The starting design is a helical minibinder of 89 residues that lies across the strands and loops of its target, a collagen-like protein from Aquimarina (possibly a single domain of it).

Target sequence: MKKIFTLLCITTFMLTSCSNDDDTDFDTIGQSFEVDNVDFIGPEFAVNIPFPAGVEVFDADVVLVYRLEEVVNGNDVWEPLPTPLIILDSGGELTYRFNFTLNDVDILLDTPDIGLVGTNFTDNQVFRIVIVPSRFAQDSKIDFSDINAVQSALKLDF

Starting binder: RRRRRRYYMFLTLLIQFLFARRRYERARDPERKKKYAFHAIWYYVYAYLYREYGEERANEEMDRESDRIVREIDNDYAETYERYLRRFR

Computed backbone of the complex, before any changes:
Amino acid sequence: MKKIFTLLCITTFMLTSCSNDDDTDFDTIGQSFEVDNVDFIGPEFAVNIPFPAGVEVFDADVVLVYRLEEVVNGNDVWEPLPTPLIILDSGGELTYRFNFTLNDVDILLDTPDIGLVGTNFTDNQVFRIVIVPSRFAQDSKIDFSDINAVQSALKLDF
Amino acid sequence: RRRRRRYYMFLTLLIQFLFARRRYERARDPERKKKYAFHAIWYYVYAYLYREYGEERANEEMDRESDRIVREIDNDYAETYERYLRRFR
Repeated sequence: MKKIFTLLCITTFMLTSCSNDDDTDFDTIGQSFEVDNVDFIGPEFAVNIPFPAGVEVFDADVVLVYRLEEVVNGNDVWEPLPTPLIILDSGGELTYRFNFTLNDVDILLDTPDIGLVGTNFTDNQVFRIVIVPSRFAQDSKIDFSDINAVQSALKLDF
Repeated sequence: RRRRRRYYMFLTLLIQFLFARRRYERARDPERKKKYAFHAIWYYVYAYLYREYGEERANEEMDRESDRIVREIDNDYAETYERYLRRFR
């Protein structure tokens, strides 16, 4: 995993900044909101983000989380969570992971050596959180090995 | 107890796969297509390993799978994307 993400991180950094057209349209999926100025502070390097007033999360809803990777020409570039392993120029390694309840989202920065993780990854982070409606997640008859069944359940036009 | 998982990680990974696939198919820039090809394959493979083996074993298997996927993507991302995903459209 380590070598994989180093190559992709370098490539992504150079090129992901060209277009807003490739970003997911968060507002058509369901409710979404952003949190900014997120700092990962030890010893846990985890943050708790309560759902804001007016956002309802039901039992079978699915939560998606995206990290603002960069802004290019005024266009936000969003990286989905959980991330593949990120390899830094320092030799540091990290992943961003999350879990959620009906009330909040926990976002976790996992690293074996926080001393090798620069402030570009721990300080002033921005996340976008998207709630996908329950009608999709509760259907126990969906054959998740069949991508057409999953796509149909999401009601996505591909 | 304070942190409860209310979602299925497998389903989250599948959704991220579907968005990565959509981004791949819409992207015109080759380096972005390469990134999205990798994301699509990575989330898809990890999702099914997660379901098949659970988290611990899936993470172990994913180390080897990720190395292979990166080498194949670096060689020819479009062929690799089509080979991994054609059977599951």

Helix 1 provides most of the interface. Its L11, I15 and F19 cover a hydrophobic patch around target V62 and L64, its F10, L14, F17 and L18 line the region around target F144 and I147, and its Q16 hydrogen-bonds to target Y66. From helix 2, F38, W42 and Y43 meet the target's proline-rich loop, P80 to P84.

All structures and outcomes here are computed, with no affinity measured. Each round makes one or more swaps in the best binder so far, the incumbent, and only an improvement replaces it.

Round 1. Provided R3D+R6M+F19I+A27R is present, the binder's hold is predicted to loosen. In helix 1, F19 rests on target L64, whereas isoleucine meets target I29 and F158 in a shifted pose. The new loop residue R27 pairs with target D21 and D22, while binder D3 and M6 find no lasting partner. Added salt bridges do not guarantee a better design.

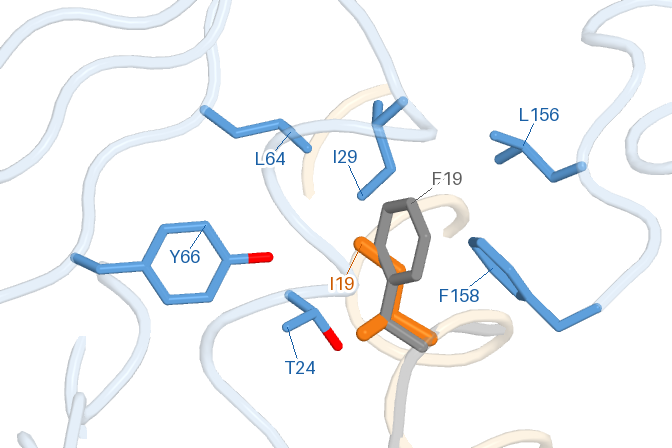
F19I near target I29, L64 and F158, with the old side chain gray, the new one orange and target residues blue. In every panel, a dashed line is a polar contact in that particular model; a bond that most other predictions lack is treated as absent in the text.

Round 2. Owing to F10M, the modelled complex weakens. The helix 1 phenylalanine lies against target F144, and methionine fails to keep that contact. A flat ring probably suits this aromatic neighbor better than a flexible chain does.

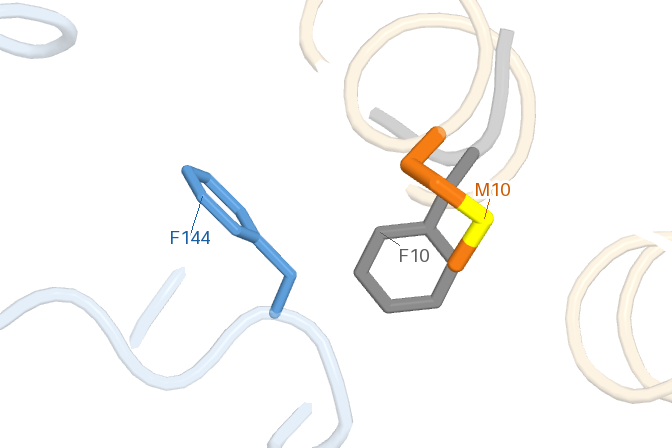
F10M beside target F144.

Round 3. Carrying R3Y, the design is predicted to bind far more strongly, and it becomes the incumbent. Arginine in this N-terminal loop only grazes target N99 and T101. Tyrosine settles against both and hydrogen-bonds to target D106. Nearby, binder R1 gains salt bridges to target D104 and D106, and binder R4 to target D59, which suggests that the ring helps seat the whole loop.

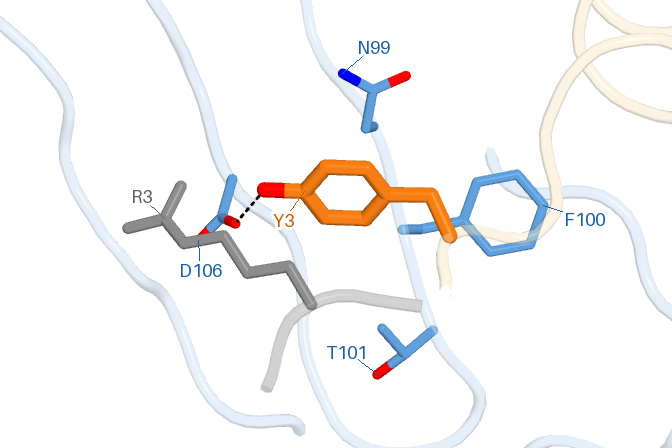
R3Y with target N99, T101 and D106, the old binder overlaid on the new pose.

Round 4. With Y3F+L18I+R26Q+R32L present, the predicted hold loosens greatly. The variant cannot be placed reliably, so its contacts are unknown. Y3F removes the hydroxyl that can bond to target D106, and L18I reshapes a helix 1 side chain lying on target I147, Q151 and F158. Either may matter, while the replaced arginines have little contact to lose.

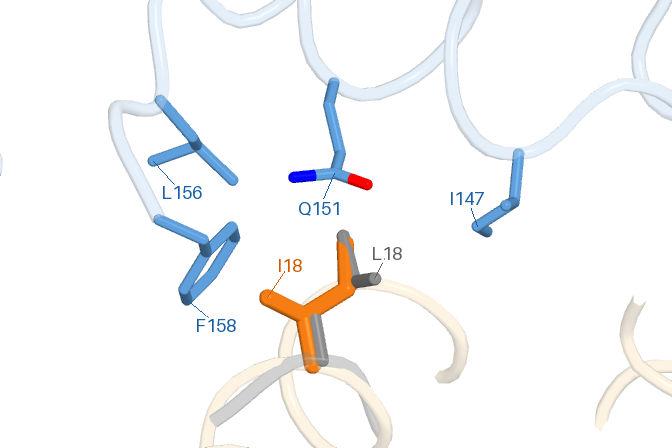
L18I near target I147, Q151 and F158, the variant overlaid on the earlier pose.

Round 5. After D67H, the computed complex stays about as stable as before. In helix 3, aspartate has no regular partner, whereas histidine touches target L85 and hydrogen-bonds to target E93. Losses elsewhere, including the bond from binder Q16 to the backbone of target L81, may offset the gain. The swap is set aside.

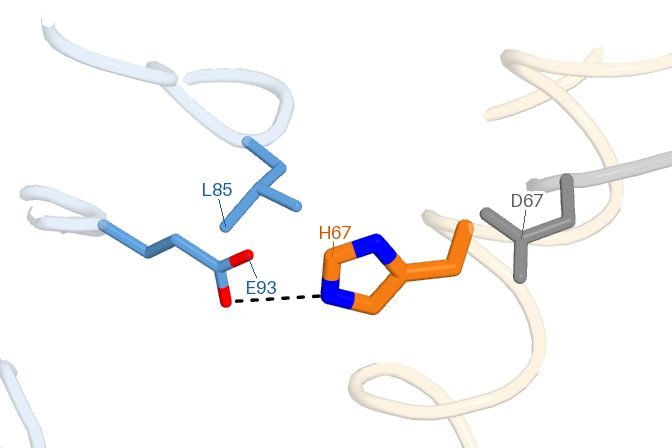
D67H with target L85 and E93.

Round 6. Carrying Y3R+R4D+M9T+A58L, the binder is expected to be far weaker. Position 3 lets go of target N99, T101 and D106. R4D gives up the salt bridge to target D59 and a backbone bond with target F100. In helix 1, the short T9 loses methionine's packing on target P82 and F98, while L58 in helix 3 stays out of contact. The pose moves, and no single loss can be blamed.

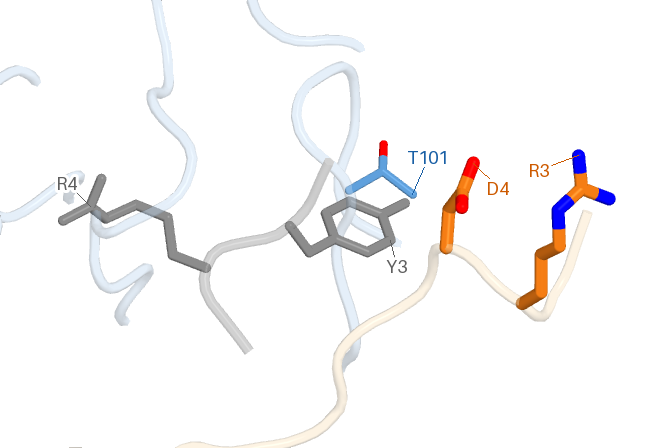
R4D and Y3R with target T101, the old binder overlaid on the new pose.

Round 7. Provided Q16M is present, the hold is predicted to loosen sharply. From the middle of helix 1, glutamine hydrogen-bonds to target Y66 and the backbone of target L81. Methionine is similar in size but lacks the amide, so those polar interactions are the likely loss. No trustworthy pose emerges to confirm this.

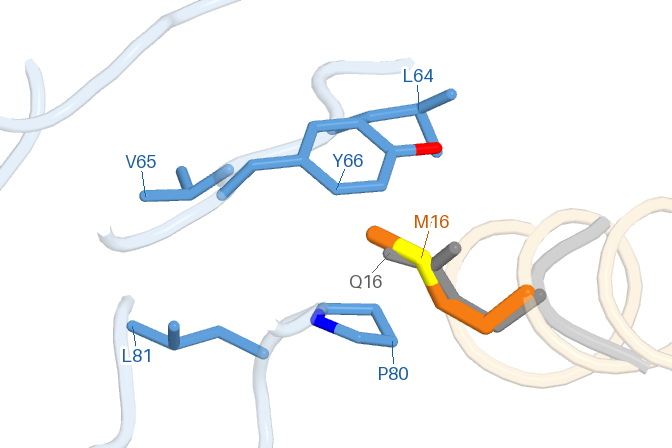
Q16M near target Y66, P80 and L81, the variant overlaid on the earlier pose.

Round 8. Owing to Y8L+F38Y+H39Y+D67H, the modelled complex strengthens, and all four swaps join R3Y in the incumbent. In helix 1, L8 gives up a bond to the backbone of target D59 but packs against target A60 and F100. In helix 2, Y38 stays on target P84 and adds a hydrogen bond to the backbone of target L85. Binder Y39 lies against target P80 and P84, which histidine only brushes; aromatic faces generally pair well with proline rings. Binder H67 meets target L85, I87 and E93. Since D67H alone changes little, the gain probably needs at least one of the other swaps.

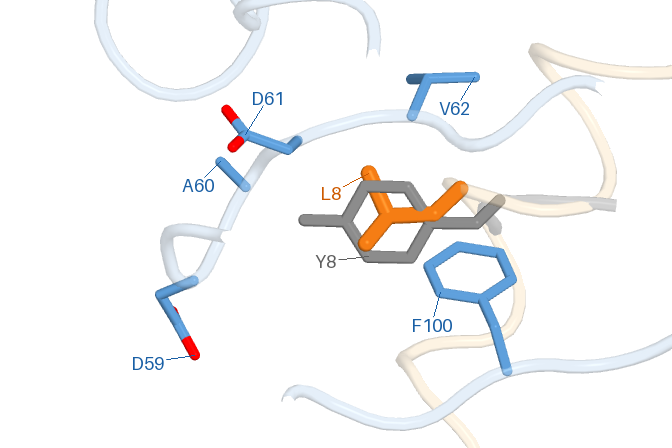
Y8L with target D59, A60 and F100.

Round 9. Carrying R5L+I15E+R22A+R23Q, the design is predicted to bind more weakly. In helix 1, E15 finds a salt bridge with target R135 but brings a charge against hydrophobic target L64 and F136, a plausible cost. The pose also shifts, R5L forfeits a salt bridge to target D59, and R22A releases target D157 and F158. Binder position 23 remains unengaged.

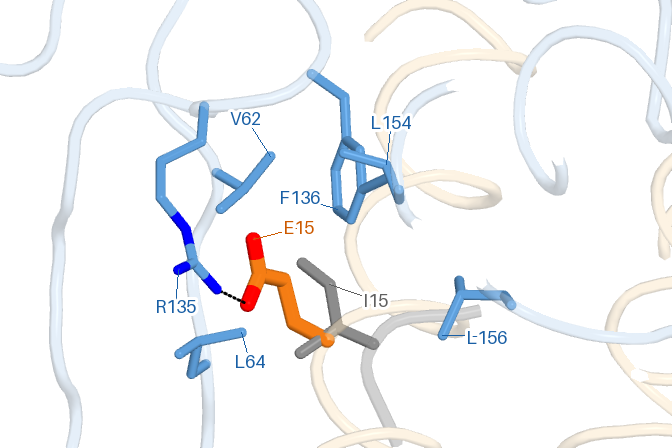
I15E among target L64, R135, F136 and L154.

Round 10. With I15H present, the predicted hold stays about the same. Histidine keeps isoleucine's contact with target L64 and exchanges target L154 for L156 and F158. This site apparently accepts some polarity, perhaps because the ring can pack while uncharged.

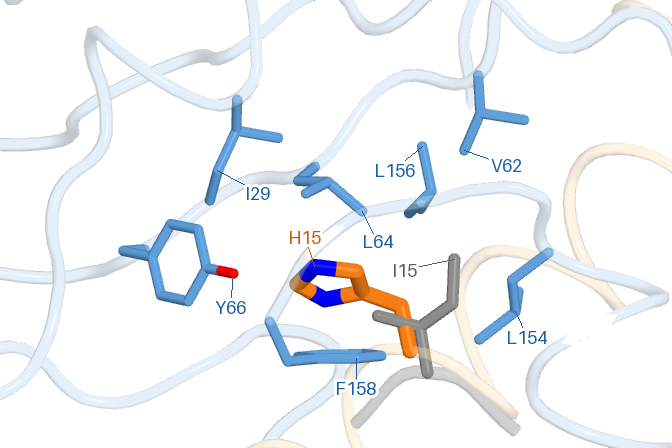
I15H among target L64, L154, L156 and F158.

Round 11. After R2Q, the computed complex is essentially as stable as before. Either side chain merely skims target T101, so the charge at this loop position seems dispensable.

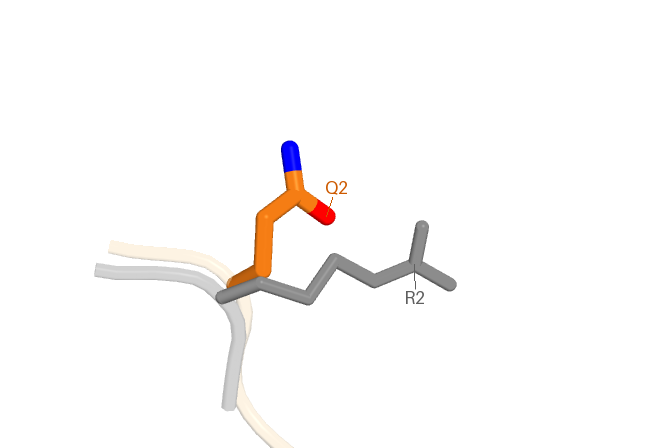
R2Q, with no target residue near enough to draw.

Round 12. Carrying Y3R+R4D+M9F+Y38L, the binder is expected to be weaker than the incumbent. The pose changes, and binder positions 3 and 4 detach from the target surface around D59, F100 and D106. Binder L38 still touches target P84 but has no hydroxyl for the backbone of target L85, while binder F9 rests on target P82 and F98. The detached loop is a plausible cause, though it is not tested separately.

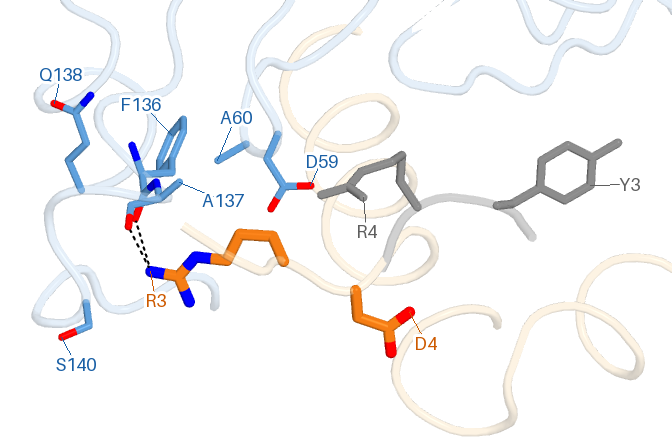
R4D and Y3R with target D59, A60 and A137, the old binder overlaid on the new pose.

Round 13. Provided R4D+Y38L+Y39H+W42F is present, the modelled hold loosens greatly. Binder D4 disengages, and binder Y3 moves from target D106 to A137. The three smaller helix 2 side chains still touch the target's proline-rich loop, although the bond to target L85 is gone. Thinner packing may contribute, but the contacts do not fully explain so large a drop.

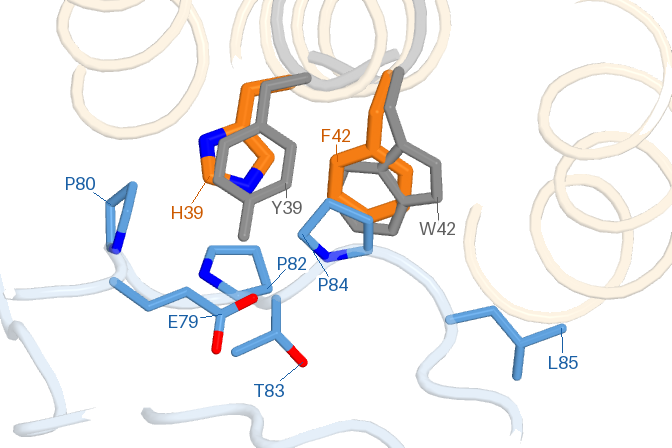
W42F and Y39H with target P80, P82, T83 and P84.

Round 14. With R4D+L8Y+T12I+Y39H, the predicted complex stays about as strong as before. Binder position 4 again detaches as the pose shifts, and binder H39 loses target P80. In helix 1, Y8 regains its bond to the backbone of target D59, and I12 trades a bond to the backbone of target V63 for packing on target V62. These contacts may compensate; in any case, R4D does not always bring a decline.

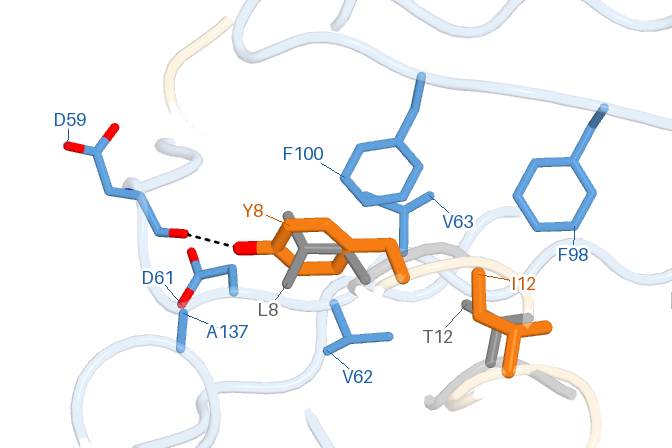
T12I and L8Y with target D59, V62, V63, F98 and F100.

Round 15. Carrying R4S+R23K+R32K+D63E, the design is predicted to bind much like the incumbent. The lysines are as unengaged as the arginines they replace. Yet the pose shifts, binder S4 loses arginine's contacts, binder Y3 loses its bond to target D106, and E63 in helix 3 approaches the like charge of target E93. The contacts do not explain why this is tolerated.

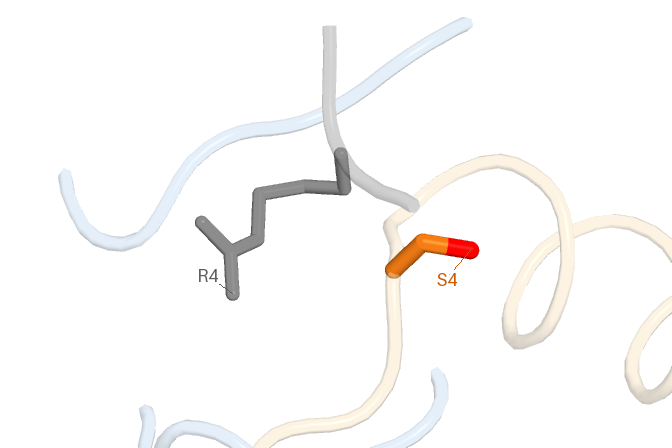
R4S, the old binder overlaid on the new pose, with no target residue near enough to draw.

Round 16. Provided R32K is present, the hold is expected to stay much the same. This helix 2 position keeps its positive charge and has no persistent target contact with either side chain.

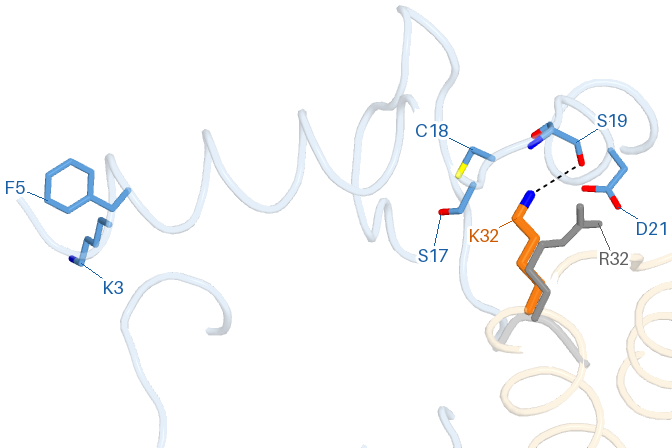
R32K with target S17, S19 and D21.

Round 17. After M9F, the modelled complex is about as stable as before. The helix 1 side chain stays on target F98 and exchanges target N99 for P82, suggesting room for either large hydrophobic residue.

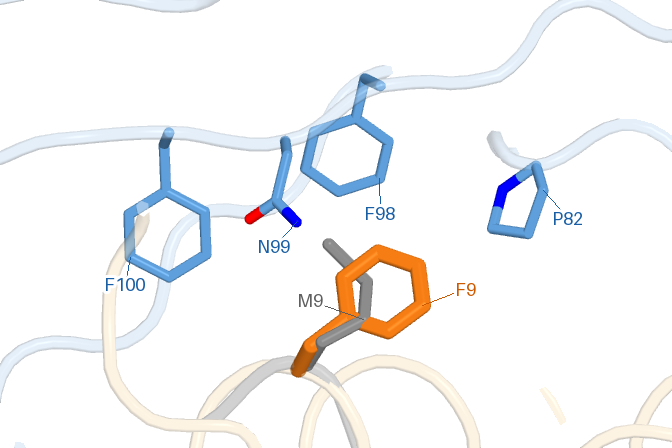
M9F with target P82, F98 and N99.

Round 18. Carrying L11I, the binder is predicted to be about as strong as the incumbent. Isoleucine keeps helix 1 against target V62 and F144 but loses target F136. Hydrophobic character seems to matter more here than exact branching.

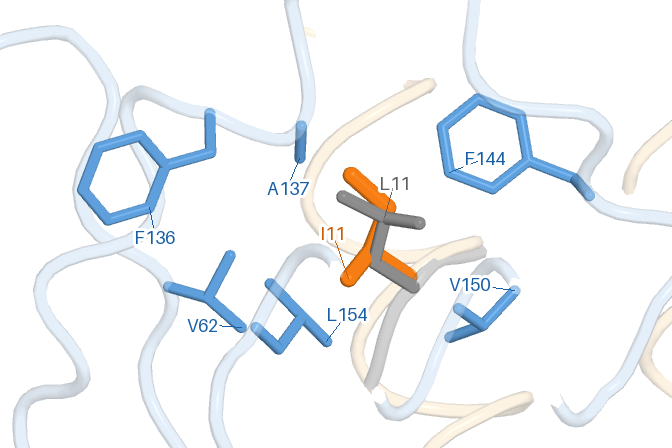
L11I among target V62, F136 and F144.

The best design overall is that of round 8, R3Y+Y8L+F38Y+H39Y+D67H, which is predicted to bind far better than the start and has a confidently modelled interface.

Final binder: RRYRRRYLMFLTLLIQFLFARRRYERARDPERKKKYAYYAIWYYVYAYLYREYGEERANEEMDRESHRIVREIDNDYAETYERYLRRFR

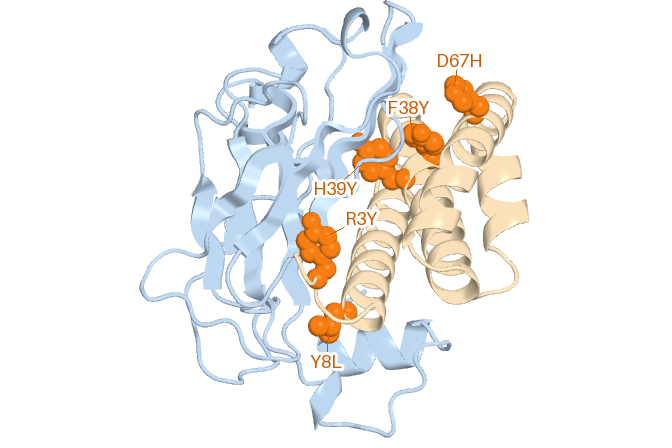
The whole final complex, with the target pale blue, the binder pale orange and side chains that differ from the start as orange spheres.

The predictions favor a binder whose helix 1 lays hydrophobic side chains over target V62, L64, F144 and I147, with phenylalanine at position 10 and a hydrogen-bonding glutamine at 16 facing target Y66. They also favor tyrosine at binder position 3, near target N99 and D106, the clearest gain from a single swap, although its particular contacts are not indispensable. Large aromatics at binder positions 38, 39, 42 and 43 cover the target's proline-rich loop, with Y38 and Y39 supported as part of a group that includes L8 and H67.

There is modelled latitude at binder positions 2 and 32, for phenylalanine at 9, isoleucine at 11 and histidine at 15, and in some combinations at 4. The predictions argue against methionine at 10 or 16 and arginine at 3. Less certainly, because the swaps come in groups, they also disfavor a negative charge at 15 and smaller helix 2 side chains combined with a loosened N-terminal loop.